A phenylalanine on a strand of the target sits near loops and helices dotted with arginines, giving this site both greasy and positively charged surface. The target is a putative ATP/GTP-binding protein from Streptomyces, possibly just one domain of it, and the binder is a 72-residue miniprotein. All structures and effects on binding here are computed estimates, not measurements.

Target: MILDLASFAAGTLVCGIGAAGSGKSTLFSAMPKSSVVCLDELRLRLADDAGNQRVTPQAVRMQNLLLRTRMELGLTTGVDSTNVEEHVRASVLKPALAHGRQAVAVVFLTPLETCLARNALRPANTRVPDDRVVWQHRHTPRSAARLRREGFADVYFVGAAAPAPGRRG

Starting binder: MNEEEMASIIYELVTTGNLKALDERLKILSDFLKERGRPLSKEEIENLKRDFAENPARFYSVVMGFLDEVAQ

Predicted structure:
């Protein structure tokens, strides 16, 4: 399954939606580094520790400034965060809509056990507690229609694993 | 049951990869759509089963498309 992020029109906001460990950073690695906004990287810049949750309010303010500026300039931008809560998505969407840009949702269908396993391999300072990964997975929006009503012009679903086949007998 | 609840039923199916539940969940989906004027054909059901095994993301996207048709 391949989604070509480079094919989006200039000024598109690409909102990744999924739990820690779902594969968002791998997907966004196909975009230029400067075009991807990630709260872990903003925390690193602010506090020399990507896992420093004390600076999350400041990291969010930096994200908002980056999004407003890039949408004003018409620069395609990826948002590499969980974005599983509606009010968070509304905040991310606002600058795109205010500047007449399209927003696209990319929803990860990654199995919970895969998210947990991948998260456990992260550096300790960025590893998310398992109960938070479970919570994020449970709160991942499921409905394309709901996301379109929120303001996303397109909704893509990625990252599902093929089910295990039964034994041949 | 509403569209969001139906989407949640299919989301659980896809994110767990629970092949044993596939037939039951497709029956629920088919009944939901039939009650709203969009019965699934045998061919459509067979295509969904194939997609679930080979490309679950496409399976999910196709189901969301069916749900969009009846959300009007």

Each trial alters the parent, meaning the best design so far. Substitutions are always in the binder, and residues numbered above 100 always belong to the target.

## Trial 1: N55L/D68S

Problem: Consider N55L/D68S. The binder's Asn55, in a loop, grazes the target's Met1, while Asp68 on helix 4 forms a salt bridge with Arg148. Does the pair raise, lower, or preserve predicted binding?

Solution: It raises it, and the variant becomes the parent. Leu55 has no lasting target contact, Ser68 lightly touches Ala144 and Ala145, and Glu4 now rests against Arg146. A small, neutral serine may fit beside this target loop better than aspartate, but neither substitution can be credited alone.

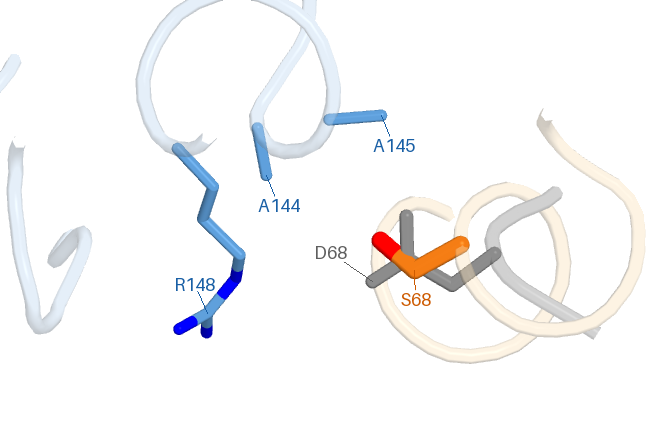
D68S near the target's Ala144, Ala145 and Arg148, with the old side chain gray, the new one orange and target residues blue. Only one of the repeated predictions is pictured each time, with dashes for its possible hydrogen bonds; the discussion ignores those that don't recur across predictions.

## Trial 2: A7K/S8I

Problem: On helix 1, Ala7 lies against Arg142 and Ser143, and Ser8 just reaches Arg142. Does A7K/S8I represent an improvement in predicted binding?

Solution: No, a large regression, with no reliable placement on the target. Both side chains grow, and lysine brings positive charge toward an arginine, so crowding or repulsion may be responsible.

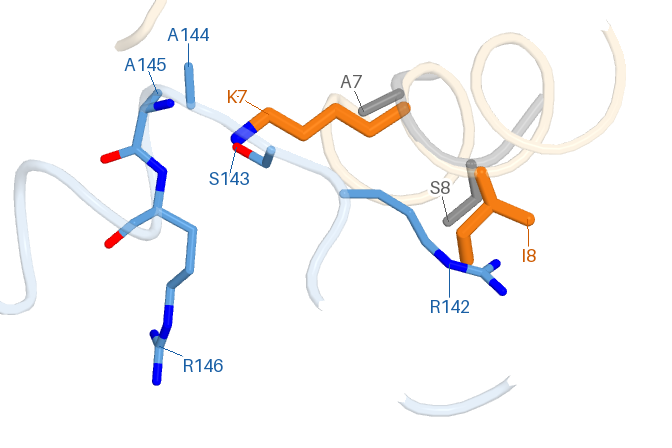
A7K/S8I overlaid on the parent's pose, beside target residues Arg142 through Arg146.

## Trial 3: Y60F

Problem: Tyr60 on helix 4 packs against Leu109 and Phe157 and hydrogen-bonds to the backbone of Arg142. Does Y60F sacrifice predicted binding strength?

Solution: No, predicted strength improves, and this becomes the parent. Phe60 keeps both hydrophobic partners and adds Ala144. The binder shifts: Glu3 trades a hydrogen bond to Ser143 for a salt bridge with Arg146, Glu4 switches its salt bridge from Arg149 to Arg142, and Ala7 leaves Arg142. Removing the hydroxyl probably lets the ring settle more comfortably into this nonpolar patch.

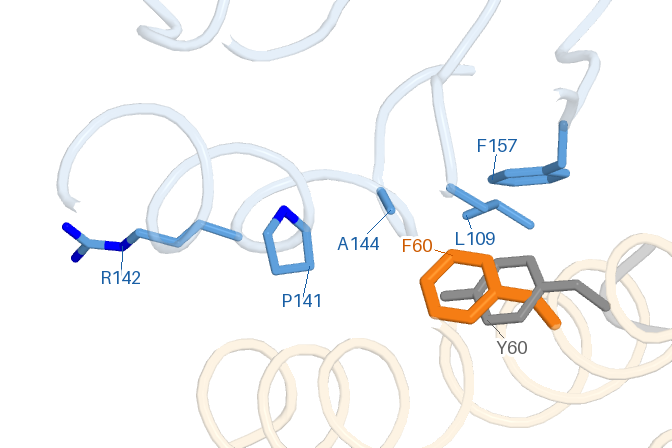
Y60F among the target's Leu109, Pro141, Arg142, Ala144 and Phe157.

## Trial 4: K20Q

Problem: Lys20 on helix 2 brushes the target's terminal Arg167, Arg168 and Gly169. Is predicted binding worse or better with K20Q?

Solution: Neither; it is about unchanged, and the parent stays. Gln20 makes no persistent contact. Removing a positive charge near arginines could help in principle, but this encounter seems too glancing to matter.

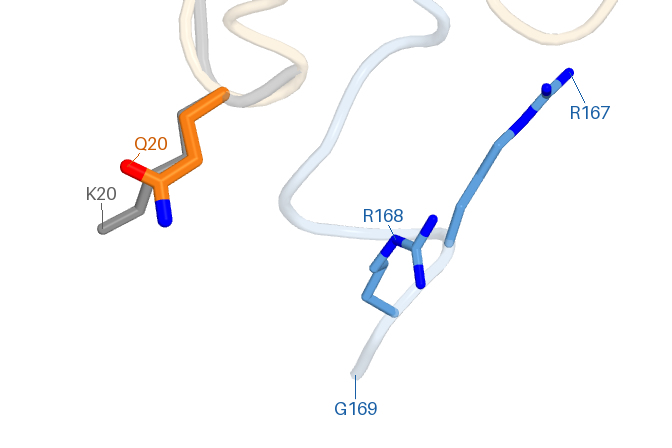
K20Q near the target's Arg167, Arg168 and Gly169.

## Trial 5: F60I

Problem: Consider F60I, at the ring that meets Leu109, Ala144 and Phe157. Does it raise, lower, or preserve predicted binding?

Solution: It lowers it sharply, leaving no trustworthy pose, and is dropped. Isoleucine is hydrophobic too, but it is shorter and branches near the backbone, so it probably cannot fill the space of a flat ring.

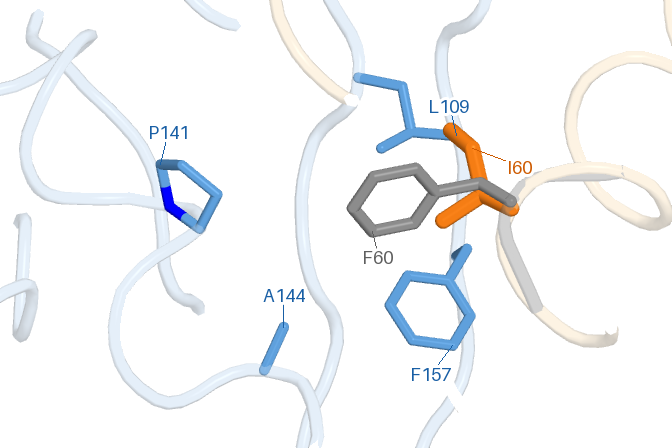
F60I superimposed on the parent's pose, with the target's Leu109, Pro141, Ala144 and Phe157.

## Trial 6: A53K

Problem: Ala53 on helix 3 makes only slight contact with Pro163. Does A53K improve predicted binding?

Solution: No; it is neither better nor worse, and the parent is kept. Lys53 touches Pro163 just as lightly, suggesting a rim position where a long, charged side chain can reach into water.

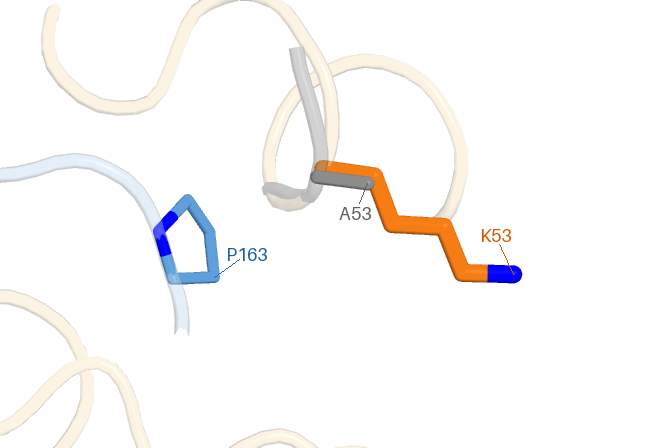
A53K beside the target's Pro163.

## Trial 7: F52S

Problem: Phe52, also on helix 3, only skims Pro163 in the parent. Does F52S sacrifice predicted binding strength?

Solution: Yes, a great deal, so it is discarded. Ser52 has no regular target contact, the Glu3–Arg146 and Glu4–Arg142 salt bridges disappear, and Phe60 loses Ala144. The faint Pro163 contact hardly explains this. The ring may instead support the binder's own core, keeping its interface helices aligned.

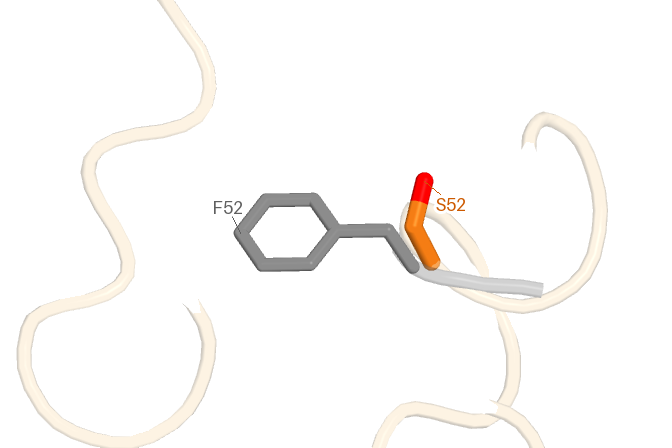
F52S, with no target residue near enough to be drawn.

## Trial 8: E3K

Problem: Glu3 on helix 1 lies along Arg146 and forms a salt bridge with it. Is predicted binding worse or better with E3K?

Solution: Worse, and the parent stands. Lys3 ends up near the like-charged Arg149. Ser8 gains Pro141, but Glu4 loses its bridge to Arg142, Phe60 loses Ala144 and Met64 loses Ala145. Repulsion from the arginines plausibly nudges the binder out of position.

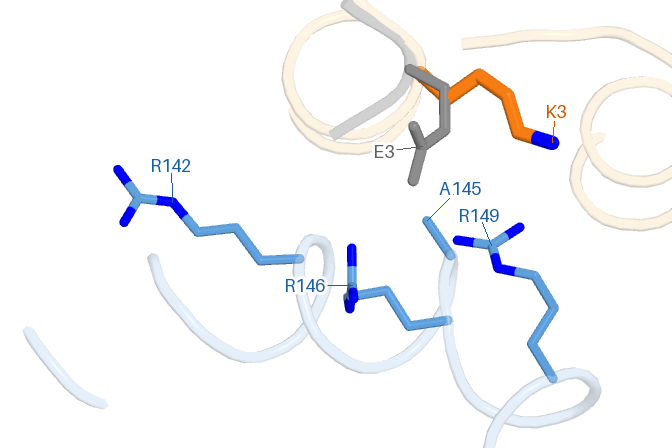
E3K with the target's Arg142, Ala145, Arg146 and Arg149.

## Trial 9: Y11S/L67M

Problem: Consider Y11S/L67M. Tyr11 on helix 1 hydrogen-bonds to the backbone of Phe108 and nestles against Leu109, His137, Thr140 and Pro141, while Leu67 on helix 4 grazes Ala145. Does the pair raise, lower, or preserve predicted binding?

Solution: It lowers it greatly, with no dependable pose, and is set aside. Serine is too short to replace either the ring's packing or its distant hydroxyl. That makes Y11S the likelier cause, although L67M may contribute.

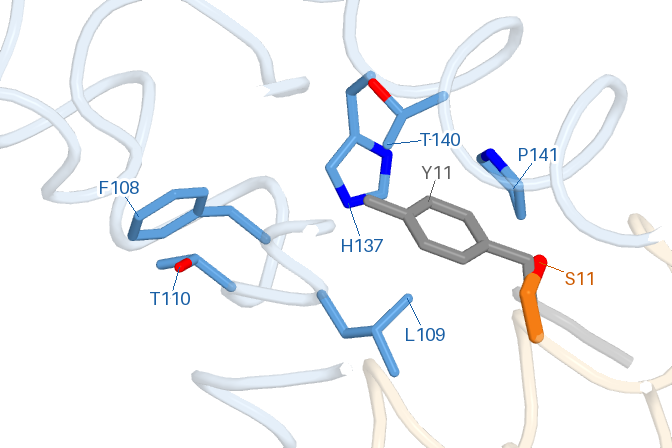
Y11S amid the target's Phe108, Leu109, Thr110, His137, Thr140 and Pro141.

## Trial 10: A57G/L67M

Problem: Ala57 on helix 4 sits against Phe157, and Leu67 is at the edge of Ala145. Does A57G/L67M represent an improvement in predicted binding?

Solution: No, a large regression, so neither substitution is kept. Gly57 only brushes Leu109 and Ala160, and Met67 has no stable contact. Glu3 moves from Arg146 to Arg149, Glu4 loses its bridge to Arg142, and Thr15 leaves Thr110. Glycine removes a snug methyl group and may loosen the helix, but its effect cannot be separated from that of L67M.

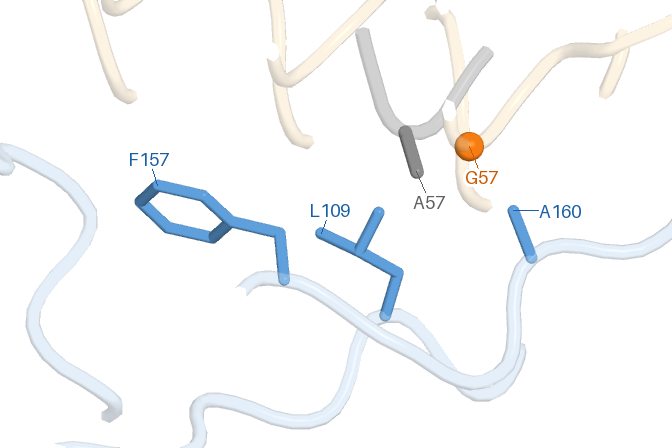
A57G near the target's Leu109, Phe157 and Ala160.

## Trial 11: F60H

Problem: The parent's Phe60 rests among Leu109, Ala144 and Phe157. Does F60H sacrifice predicted binding strength?

Solution: Yes, severely; no convincing pose emerges, and the parent stays. Histidine is aromatic but smaller and more polar. Taken with tyrosine and isoleucine, it suggests that this patch prefers a large, wholly nonpolar ring.

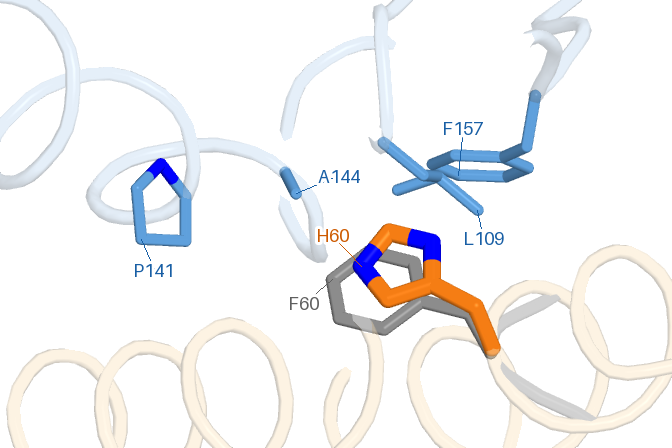
F60H placed on the parent's pose, with the target's Leu109, Pro141, Ala144 and Phe157.

## Trial 12: S61M/A71Q

Problem: Ser61 on helix 4 contacts Phe157, and the backbone of Ala71, in the binder's tail, hydrogen-bonds to Arg149. Is predicted binding worse or better with S61M/A71Q?

Solution: Neither; it is essentially unchanged, and the pair is not adopted. Met61 still meets Phe157. Gln71 keeps the backbone bond and adds packing against Arg146 and Arg149, while Ser68 loses its hydrogen bond to the Ala145 backbone. Gains and losses may cancel, or these contacts may count for little.

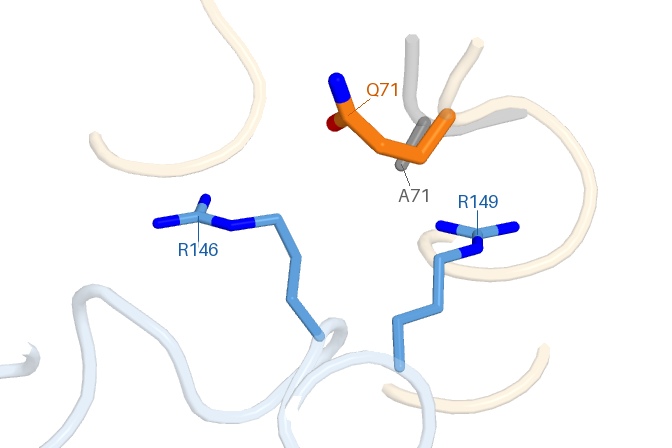
A71Q beside the target's Arg146 and Arg149.

## Trial 13: P56K

Problem: Consider P56K. Pro56, at the start of helix 4, leans on Ala160. Does the substitution raise, lower, or preserve predicted binding?

Solution: It lowers it steeply, with no reliable docking, and is dropped. Proline probably both shapes the start of the helix and offers a compact nonpolar surface to the target loop. A flexible, charged lysine suits neither role.

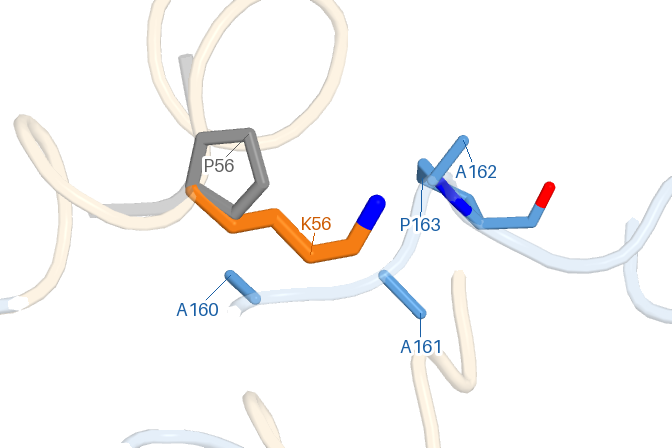
P56K overlaid on the parent's pose, next to the target's Ala160, Ala161, Ala162 and Pro163.

## Trial 14: S68G

Problem: Ser68 hydrogen-bonds to the backbone of Ala145 and, through its own backbone, to Arg149. Does S68G improve predicted binding?

Solution: No; it is neither better nor worse, so serine stays. Gly68 retains only the bond to Arg149, which needs no side chain. The hydroxyl appears dispensable, consistent with small size being enough here.

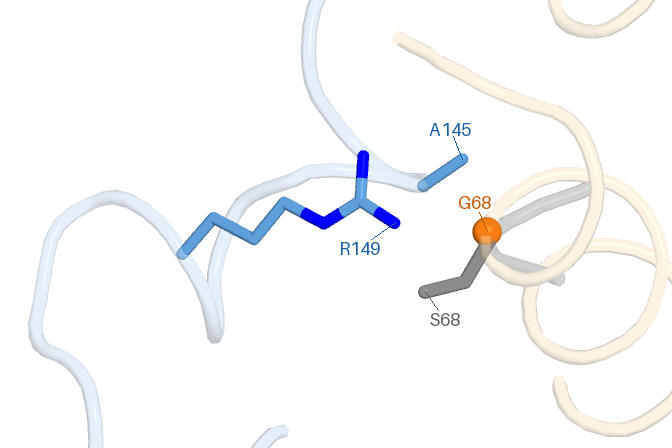
S68G near the target's Ala145 and Arg149.

## Trial 15: E3F/K20H

Problem: Glu3 packs and pairs with Arg146, while Lys20 skims Arg167, Arg168 and Gly169. Does E3F/K20H sacrifice predicted binding strength?

Solution: No, predicted strength is roughly preserved, and the parent is retained. Phe3 just touches Arg146, His20 rests on Gly166, and Leu19 gains a hydrogen bond between its backbone and that of Ala164. Unless these gains mask a loss, the Glu3 salt bridge is optional, and the trouble with E3K lies more in adding positive charge.

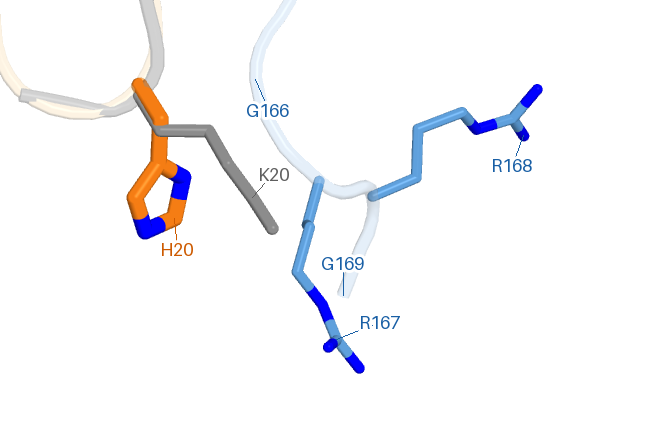
K20H alongside the target's Gly166, Arg167, Arg168 and Gly169.

## Trial 16: M64L/L67Q

Problem: Met64 on helix 4 spans Ala144, Ala145 and Phe157, and Leu67 lightly touches Ala145. Is predicted binding worse or better with M64L/L67Q?

Solution: Much worse, so both are discarded. Leu64 keeps Ala144 and Phe157 but misses Ala145, and Gln67 has no lasting contact. Pro56 gains Ala162, Glu3 shifts from Arg146 to Arg149, Glu4 loses its bridge to Arg142, and Phe60 loses Ala144. Leucine may lack methionine's flexible reach, or replacing Leu67 may disturb the binder's own packing.

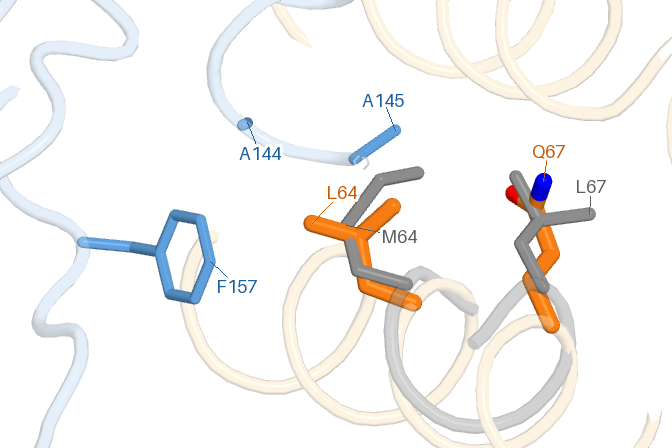
M64L/L67Q with the target's Ala144, Ala145 and Phe157.

## Trial 17: L19F/A57L

Problem: Consider L19F/A57L. Leu19 on helix 2 lies against Arg168, and Ala57 against Phe157. Does the pair raise, lower, or preserve predicted binding?

Solution: It lowers it drastically, with no credible pose, and the parent stands. Leucine may overcrowd the spot by Phe157. Together with the glycine variant, this hints at a close fit for alanine, though both trials carry a second substitution.

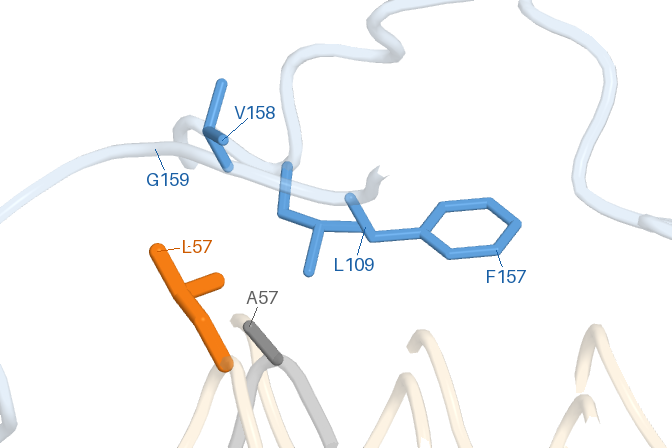
A57L by the target's Leu109, Phe157, Val158 and Gly159.

## Trial 18: Y11S/L19Q

Problem: Tyr11 bonds to the Phe108 backbone and contacts Leu109, His137, Thr140 and Pro141, while Leu19 meets Arg168. Does Y11S/L19Q represent an improvement in predicted binding?

Solution: No, a large regression without a dependable pose, and it is dropped. Y11S fares equally badly with two different partners, which points to the lost tyrosine without isolating it. Both substitutions at Leu19 also occur in poor variants, so its role remains open.

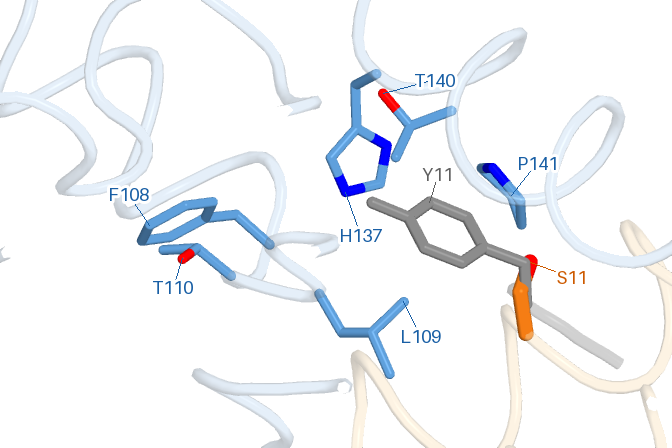
Y11S with the target's Phe108, Leu109, Thr110, His137, Thr140 and Pro141.

## What the predictions favor

The best design comes from trial 3 and carries N55L/Y60F/D68S. It has a confidently modelled interface and is predicted to bind far better than the starting binder.

Final binder: MNEEEMASIIYELVTTGNLKALDERLKILSDFLKERGRPLSKEEIENLKRDFAELPARFFSVVMGFLSEVAQ

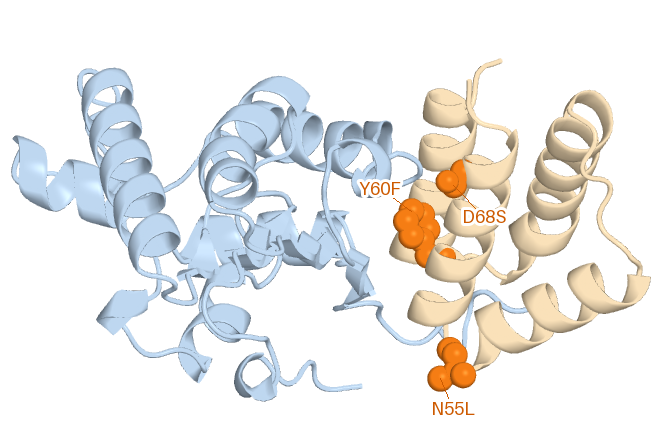
The final complex, with the target pale blue, the binder pale orange and side chains that differ from the start as orange spheres.

The predictions favor a nonpolar face on the binder's helix 4, laid across Leu109, Ala144 and Phe157. The clearest preference is phenylalanine at position 60, ahead of tyrosine and far ahead of isoleucine or histidine. Pro56 is worth keeping, as is Phe52, probably for internal support. Paired substitutions suggest, less firmly, keeping Ala57, Met64, Leu19 and Leu67.

On helix 1, the modelled interface centers on Tyr11, which packs between Leu109 and the target helix bearing His137 and bonds to the Phe108 backbone. Val14 and Thr15 add packing on Leu109, and positions 7 and 8 seem best left small. Glu3 and Glu4 complement Arg142 and Arg146, though a neutral residue appears acceptable at position 3.

Position 68 accepts serine or glycine, and positions 20, 53, 61 and 71 tolerate the changes tried. The things to avoid are positive charge facing the arginines from Arg142 to Arg149, smaller replacements for the key aromatic rings, and extra bulk where an alanine already fits closely.